# A helical minibinder against a DUF86 protein

The starting design is a 66-residue minibinder that lays its second and third helices against a mostly helical face of a DUF86 domain-containing protein from Thermocrinis. All structures and binding effects here are computed and still need testing at the bench.

Target: MSKKRKDWRLYLLDMLECIKRIENYVEGLSYEQFLMDDKTKDAVVRNIEIIGEAARNIPKEIQTRYSHIPWAEIISTRHVIAHDYFDLDYEIIWSIIVQDIPVLKRELELILKEINNQPSFDL

Starting binder: EISAAAANSPFAPLILEMYEYYRPRYLRRQREGGGDEEEELEDAIYLELREVAEAIQAARARQAQQ

The two are predicted to dock like this:
């Protein structure tokens, strides 16, 4: 078996899966309910961290092609979570959930549609 | 480097907060010299965060001059 993942498209799918999990976890919650729900906060934060780790494996060419996505910020967010877990600003985390996650989901889905229509993207 | 849309993402405040948290620690270590393996890792993290934070600030400064 080659290295864990040679096909960067699998990392896009990982990002989308984590996004869908976050959406499921927070469905129907207000910010106040989220803030009082330590289990959901932990689950959301873990999935944001995984999104950052997966995004780090997306080729720079792809990141440049889709430069309106905040790749550098998303990737570096993994450090915030890994090293400041007990001091996280959940107001900012909530803003990411409500404002950025739906946009990121749509953008990643558009990337997948584009690469499925252009099989010249290498695996 | 980064677009205006990316610089205004809700991810950006999270990065900027962490950059400001680590900055005085990094500067103190530079003055005192040395550091163990964990502090070297923190310095590497800070340098990555600094690069991203500076890109965010530069993109926002360009917007403010419009």
């Amino acid at each position: 078996m080659s290295k864990k993942r040679k096909d960067w498209r699998l990392y896009l799918l990982d990002m989308l899966e984590c996004i869908k999990r976050i959406e499921n976890y927070v469905e129907g919650l207000s910010y106040e309910q989220f803030l009082m729900d330590d289990k959901t906060k932990d689950a959301v934060v873990r999935n944001i961290e995984i999104i950052g780790e997966a995004a780090r494996n997306i080729p720079k060419e792809i990141q440049t092609r889709y430069s309106h996505i905040p790749w550098a910020e998303i990737i570096s967010t993994r450090h915030v979570i890994a090293h400041d877990y007990f001091d996280l600003d959940y107001e900012i985390i909530w803003s990411i959930i409500v404002q950025d996650i739906p946009v990121l989901k749509r953008e990643l889905e558009l990337i997948l549609k584009e690469i499925n229509n252009q099989p010249s993207f290498d695996l | 480097e980064i677009s205006a849309a990316a610089a205004n993402s809700p991810f950006a405040p999270l990065i900027l907060e962490m950059y400001e948290y680590y900055r005085p620690r990094y500067l103190r270590r530079q003055r005192e010299g040395g550091g163990d393996e964990e502090e070297e890792l923190e310095d590497a993290i800070y340098l990555e965060l600094r690069e991203v934070a500076e890109a965010i600030q530069a993109a926002r400064a360009r917007q403010a001059q419009q």

Binder helix 2 sets P10, F11, L14, I15 and M18 against the target helices bearing T77 and I96. Helix 3 runs alongside, with I45, E48, V52 and I56 facing the target from H83 back to A72. This design is the running best until a variant beats it.

## Helix 3 and its neighbours on helix 2

The first step is E48R/L49Y, and predicted affinity falls far below that of the running best. Binder E48 forms a salt bridge with target R78 and hydrogen bonds to S76 and H79, while binder L49 only grazes S76. The variant cannot be placed reliably. Arginine would face R78 with a like charge, a plausible cause, though the bulkier tyrosine may contribute.

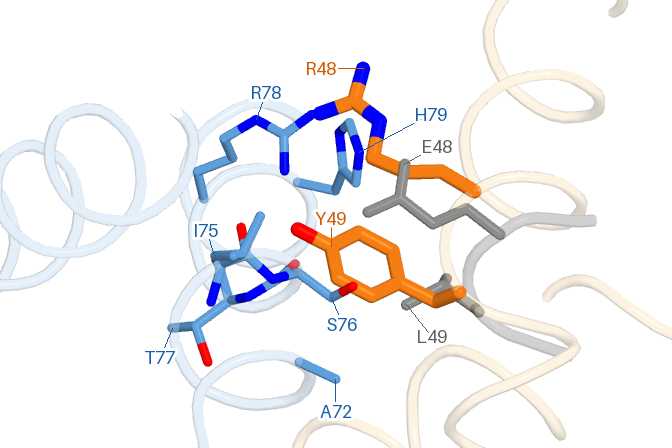
E48R/L49Y laid onto the earlier pose near target S76, R78 and H79, with old side chains gray, new ones orange and target residues blue. In every panel, a dashed line is a polar contact in that particular model; a bond that most other predictions lack is treated as absent in the text.

Within the binder, I45Q/I56Y sharply lowers predicted affinity. Both isoleucines are on helix 3, I45 resting against target H79 and H83, and I56 against target E73. No dependable pose emerges, so either the polar glutamine or the large tyrosine could be responsible.

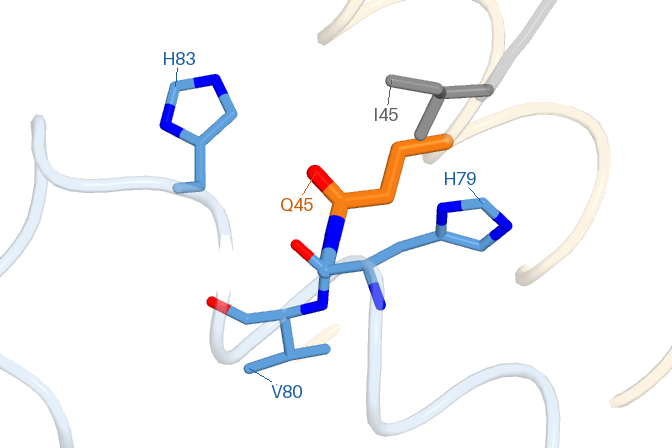
I45Q beside target H79, V80 and H83.

Swapped into the running best, A7Q/L14Y/E48M badly impairs modelled binding. Binder A7 merely brushes target E73, but L14 nestles among target T77, V80, I92 and I93, where tyrosine may be too large and polar. Methionine at 48 also gives up the salt bridge. The variant's position is uncertain, and these effects cannot be separated.

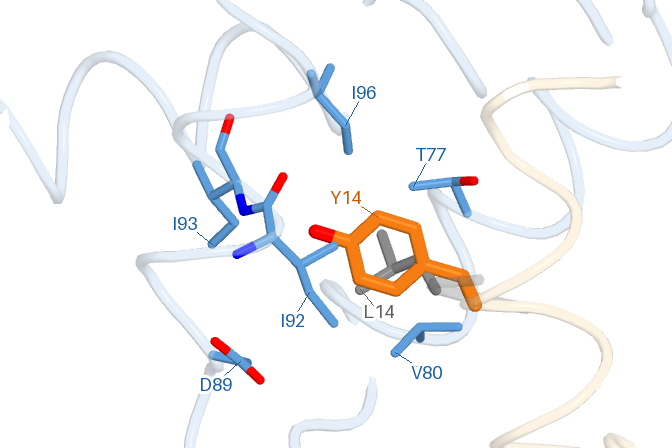
L14Y among target T77, V80, I92 and I93.

According to the structural model, F11L/L49I greatly decreases binding. The ring of binder F11 lies among target E73, I74, T77, I96 and D100, whereas L49 is peripheral. Leucine keeps the hydrophobic character but probably fills that space less well, although there is no trustworthy pose to check.

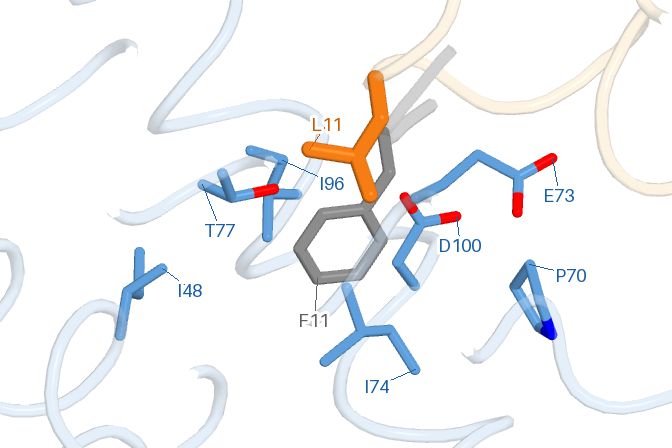
F11L amid target E73, I74, T77, I96 and D100.

With I15K/I45E, predicted binding comes out much weaker than for the running best. Binder I15 lies against target E73 and S76, and I45 against the two target histidines. Both nonpolar contacts become charged, and the model finds no convincing placement. Covering charged groups may cost more than any new pairing repays.

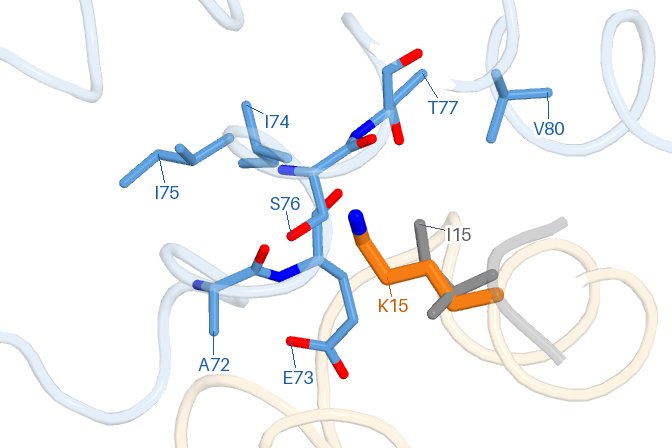
I15K laid onto the earlier pose near target E73, S76 and T77.

## Helix 2 and the N-terminal approach

The L14V/M18S variant has lower predicted affinity than the running best. Both replacements shorten binder side chains around target V80, with M18 also reaching target H79. The pose is again unreliable, but a loss of nonpolar surface is a reasonable explanation.

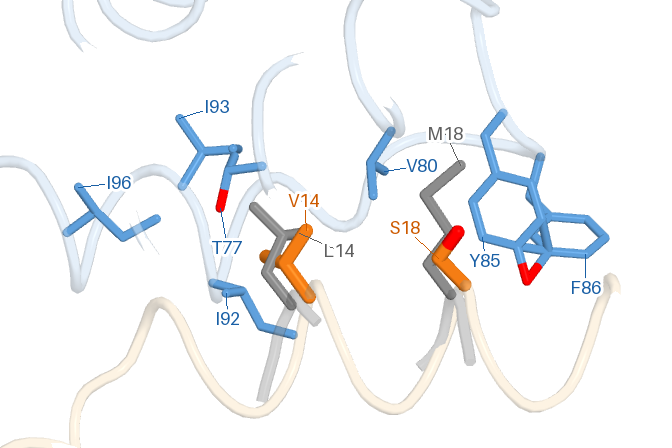
L14V/M18S near target T77, V80, I92 and I93.

The S3A/L14F change also decreases the binder's computed affinity. Alanine cannot make the hydrogen bond from binder S3 to the backbone of target S67, and phenylalanine puts a rigid ring in the leucine's place. The complex is not clearly defined. Larger and smaller residues at 14 have both appeared in weaker variants, suggesting a requirement for leucine's shape.

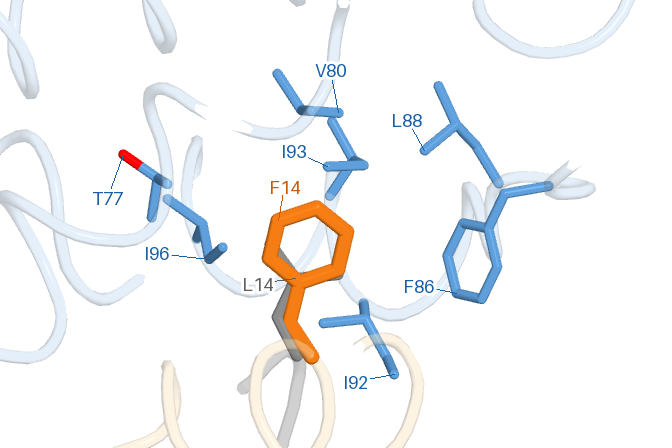
L14F facing target T77, V80, I92 and I93.

Introduced into the running best, S9T/Y21Q boosts predicted binding, and both replacements are carried forward. Binder S9, in the loop before helix 2, touches target P70 and hydrogen-bonds to D100; threonine only skims both. Q21 brushes target D84, where Y21 had no consistent partner, and binder L14 loses target T77. These contacts do not explain the gain.

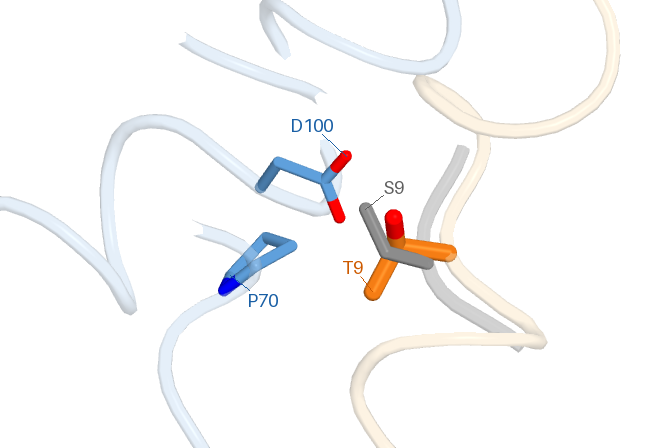
S9T next to target P70 and D100.

In the model, P10N/Q21Y/D43N greatly increases binding, making this the running best. Binder N10, at the start of helix 2, keeps proline's contacts with target S95, I96 and D100 and adds hydrogen bonds to Q99 and D100. One bond to D100 comes from its backbone, which in proline has no amide hydrogen to donate. The restored Y21 now leans on target H83 and Y85, while N43 stays clear of the target.

Elsewhere, binder I2 and A5 gain target E73 and H68 respectively, L14 regains T77 but loses V80 and I92, and I45 loses H83. The new hydrogen bonds are an attractive explanation, but this step does not isolate them.

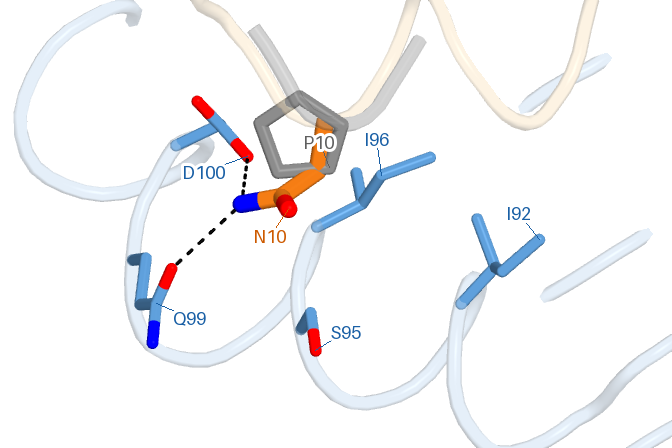
P10N beside target S95, I96, Q99 and D100.

With I2V/F11Y/E17L, modelled binding is far weaker than for the running best. The binder adopts a different pose. V2 loses isoleucine's contacts with target A72 and E73, and Y11 leaves target E73, I74 and I96 for V103 and L104, keeping P70 and D100. Binder E17 had hydrogen-bonded to the backbone of target D89 despite their like charges; leucine meets I92 and I96 instead. The added hydroxyl at 11 may suit the original, largely nonpolar site poorly.

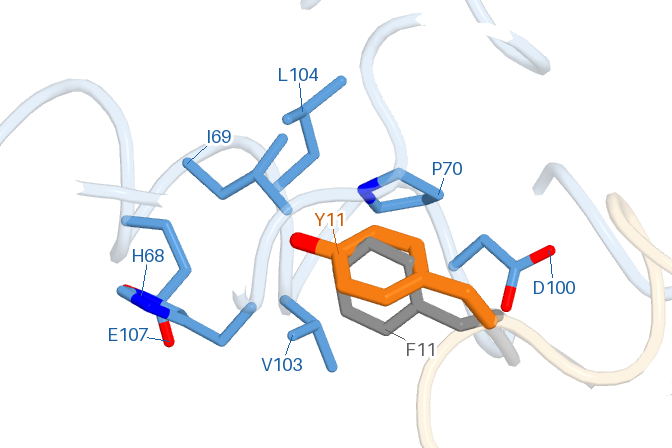
F11Y near target P70, D100, V103 and L104, with the old binder laid onto the new pose.

## The face around target R78 and the outer contacts

For E40D/E42D/E48F, predicted affinity is reduced relative to the running best. Binder positions 40 and 42 have no lasting target contact before or after. F48 rests against target S76 but forfeits the glutamate's hydrogen bonds and salt bridge, and binder L14 and I15 both lose target T77. A ring seems a poor substitute for a carboxylate at this polar spot.

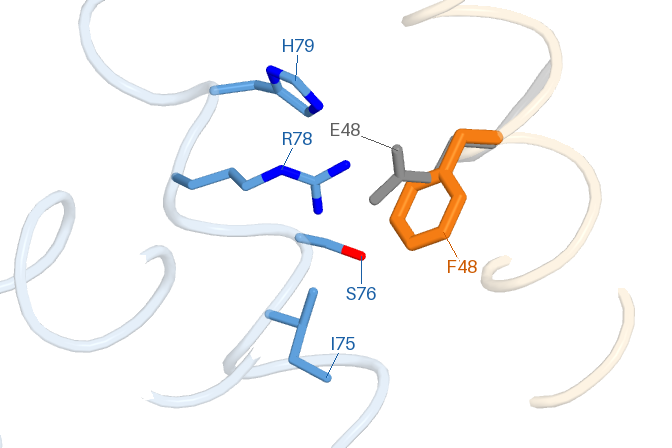
E48F beside target S76, R78 and H79.

The F11M/E48R change strongly reduces the binder's predicted affinity. It trades the ring beside target I74 and I96 for a flexible chain, and again points a positive charge at target R78. Either could account for the lack of a credible pose.

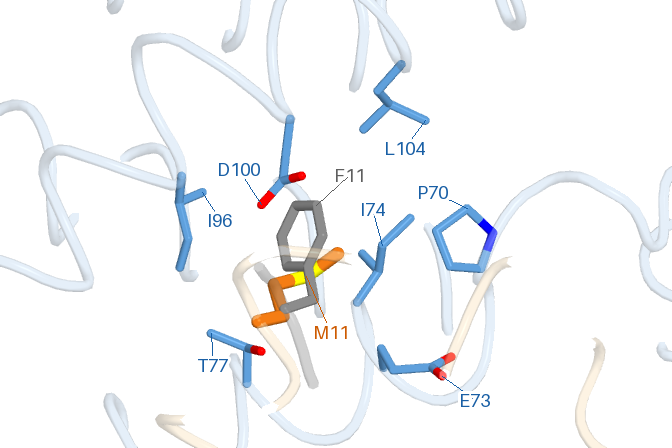
F11M among target P70, I74, I96 and D100.

Placed in the running best, A12L/Y22F/E42Q severely impairs computed binding. Binder Y22 lies against target H83 and hydrogen-bonds to it; F22, lacking the hydroxyl, touches A82 instead. L12 loses alanine's faint contact with target E73, binder I2 also leaves E73, and Q42 remains outside the interface. The missing hydrogen bond may matter, but the contacts hardly explain so large a drop.

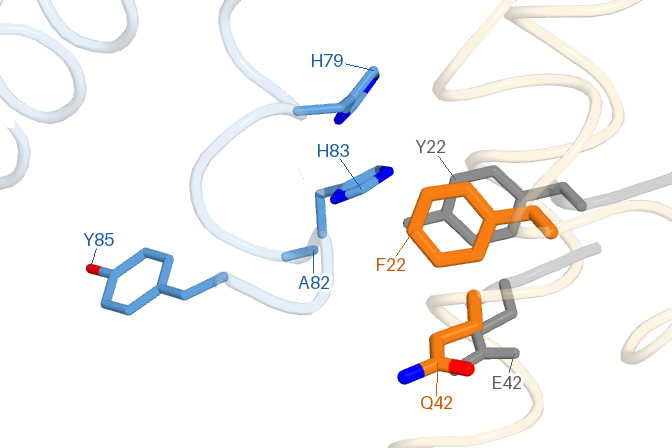
Y22F/E42Q with target H79, A82, H83 and Y85.

According to the model, P13K/L27E increases binding, and the pair joins the running best. Binder K13 touches target I92 just as proline did, and position 27 engages the target in neither form. Binder F11 gains a backbone hydrogen bond to target D100 and a contact with L104, while A12 takes over its contact with E73. Removing proline may let the start of helix 2 settle better, though the two replacements are not tested apart.

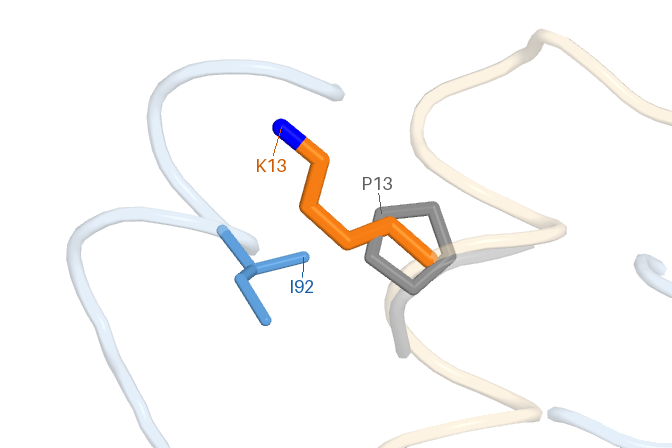
P13K against target I92.

With E48M/V52K, predicted binding falls well below that of the running best. M48 touches target H79 but makes none of the glutamate's polar bonds. Binder V52 sits against target A72 and E73, whereas lysine only grazes S76. Binder M18 and Y22 pick up target D84 and F11 trades L104 for E73, but I2 loses A72 and A12 loses E73. The new contacts apparently cannot make up for loosening helix 3.

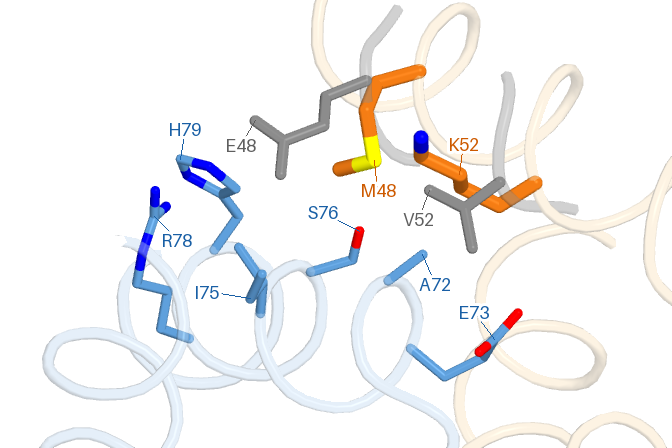
E48M/V52K facing target A72, E73, S76, R78 and H79.

The S3G/F11L/E48Q variant shows lower computed affinity than the running best. G3 loses the hydrogen bond to target S67. L11 keeps target I96 and D100, including the backbone bond, but no longer reaches P70, I74, T77 or L104. Q48 hydrogen-bonds to target R78 and H79, without the salt bridge or the bond to S76. Binder L49 gains H79, while A5, T9 and A12 lose their target contacts. Side-chain reach at 11 and charge at 48 may both matter.

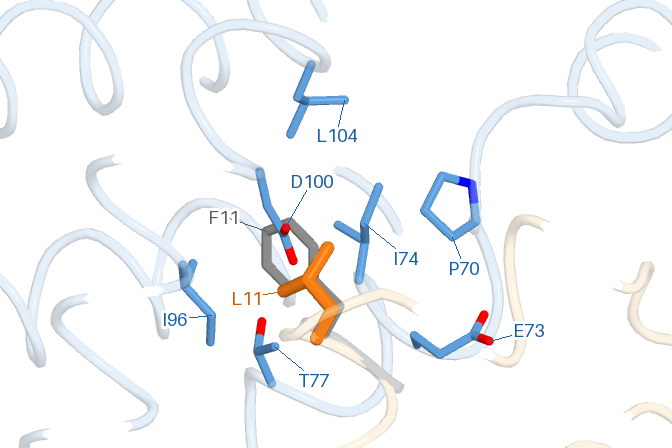
F11L with target P70, I74, T77, I96, D100 and L104.

## The resulting interface

The best design overall carries S9T/P10N/P13K/L27E/D43N, with Y21 as it began. It is predicted to bind far better than the start, and its interface is modelled with confidence.

Final binder: EISAAAANTNFAKLILEMYEYYRPRYERRQREGGGDEEEELENAIYLELREVAEAIQAARARQAQQ

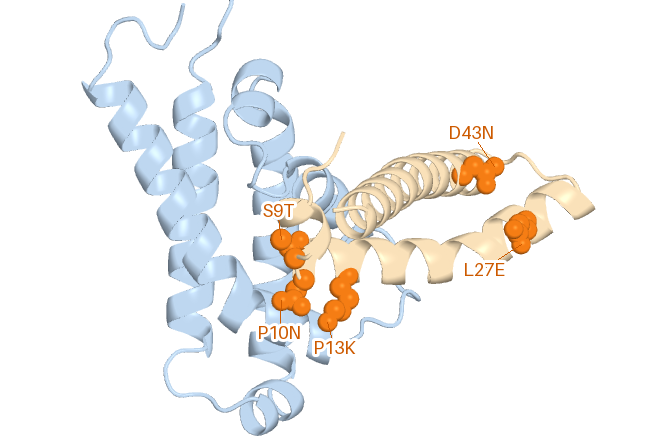
The whole final complex, target pale blue and binder pale orange, with side chains that differ from the start as orange spheres.

Every step combines replacements, so preferences at single positions are inferences. The predictions favor a nonpolar centre on binder helix 2: phenylalanine at 11 spanning target P70, I74, I96 and L104, leucine at 14 against T77, I92 and I93, and I15 and M18 alongside. At the start of that helix they favor asparagine at 10 and lysine at 13 over the prolines, with hydrogen bonds from binder 10 and 11 to target D100.

On helix 3, the favored arrangement is glutamate at 48, paired with target R78 and bonded to S76 and H79, flanked by branched nonpolar residues at 45, 52 and 56. The hydroxyls of binder S3 and Y22 seem worth keeping. The predictions argue against removing or reversing the charge at 48, resizing 11 or 14, and putting charged side chains at 15, 45 or 52.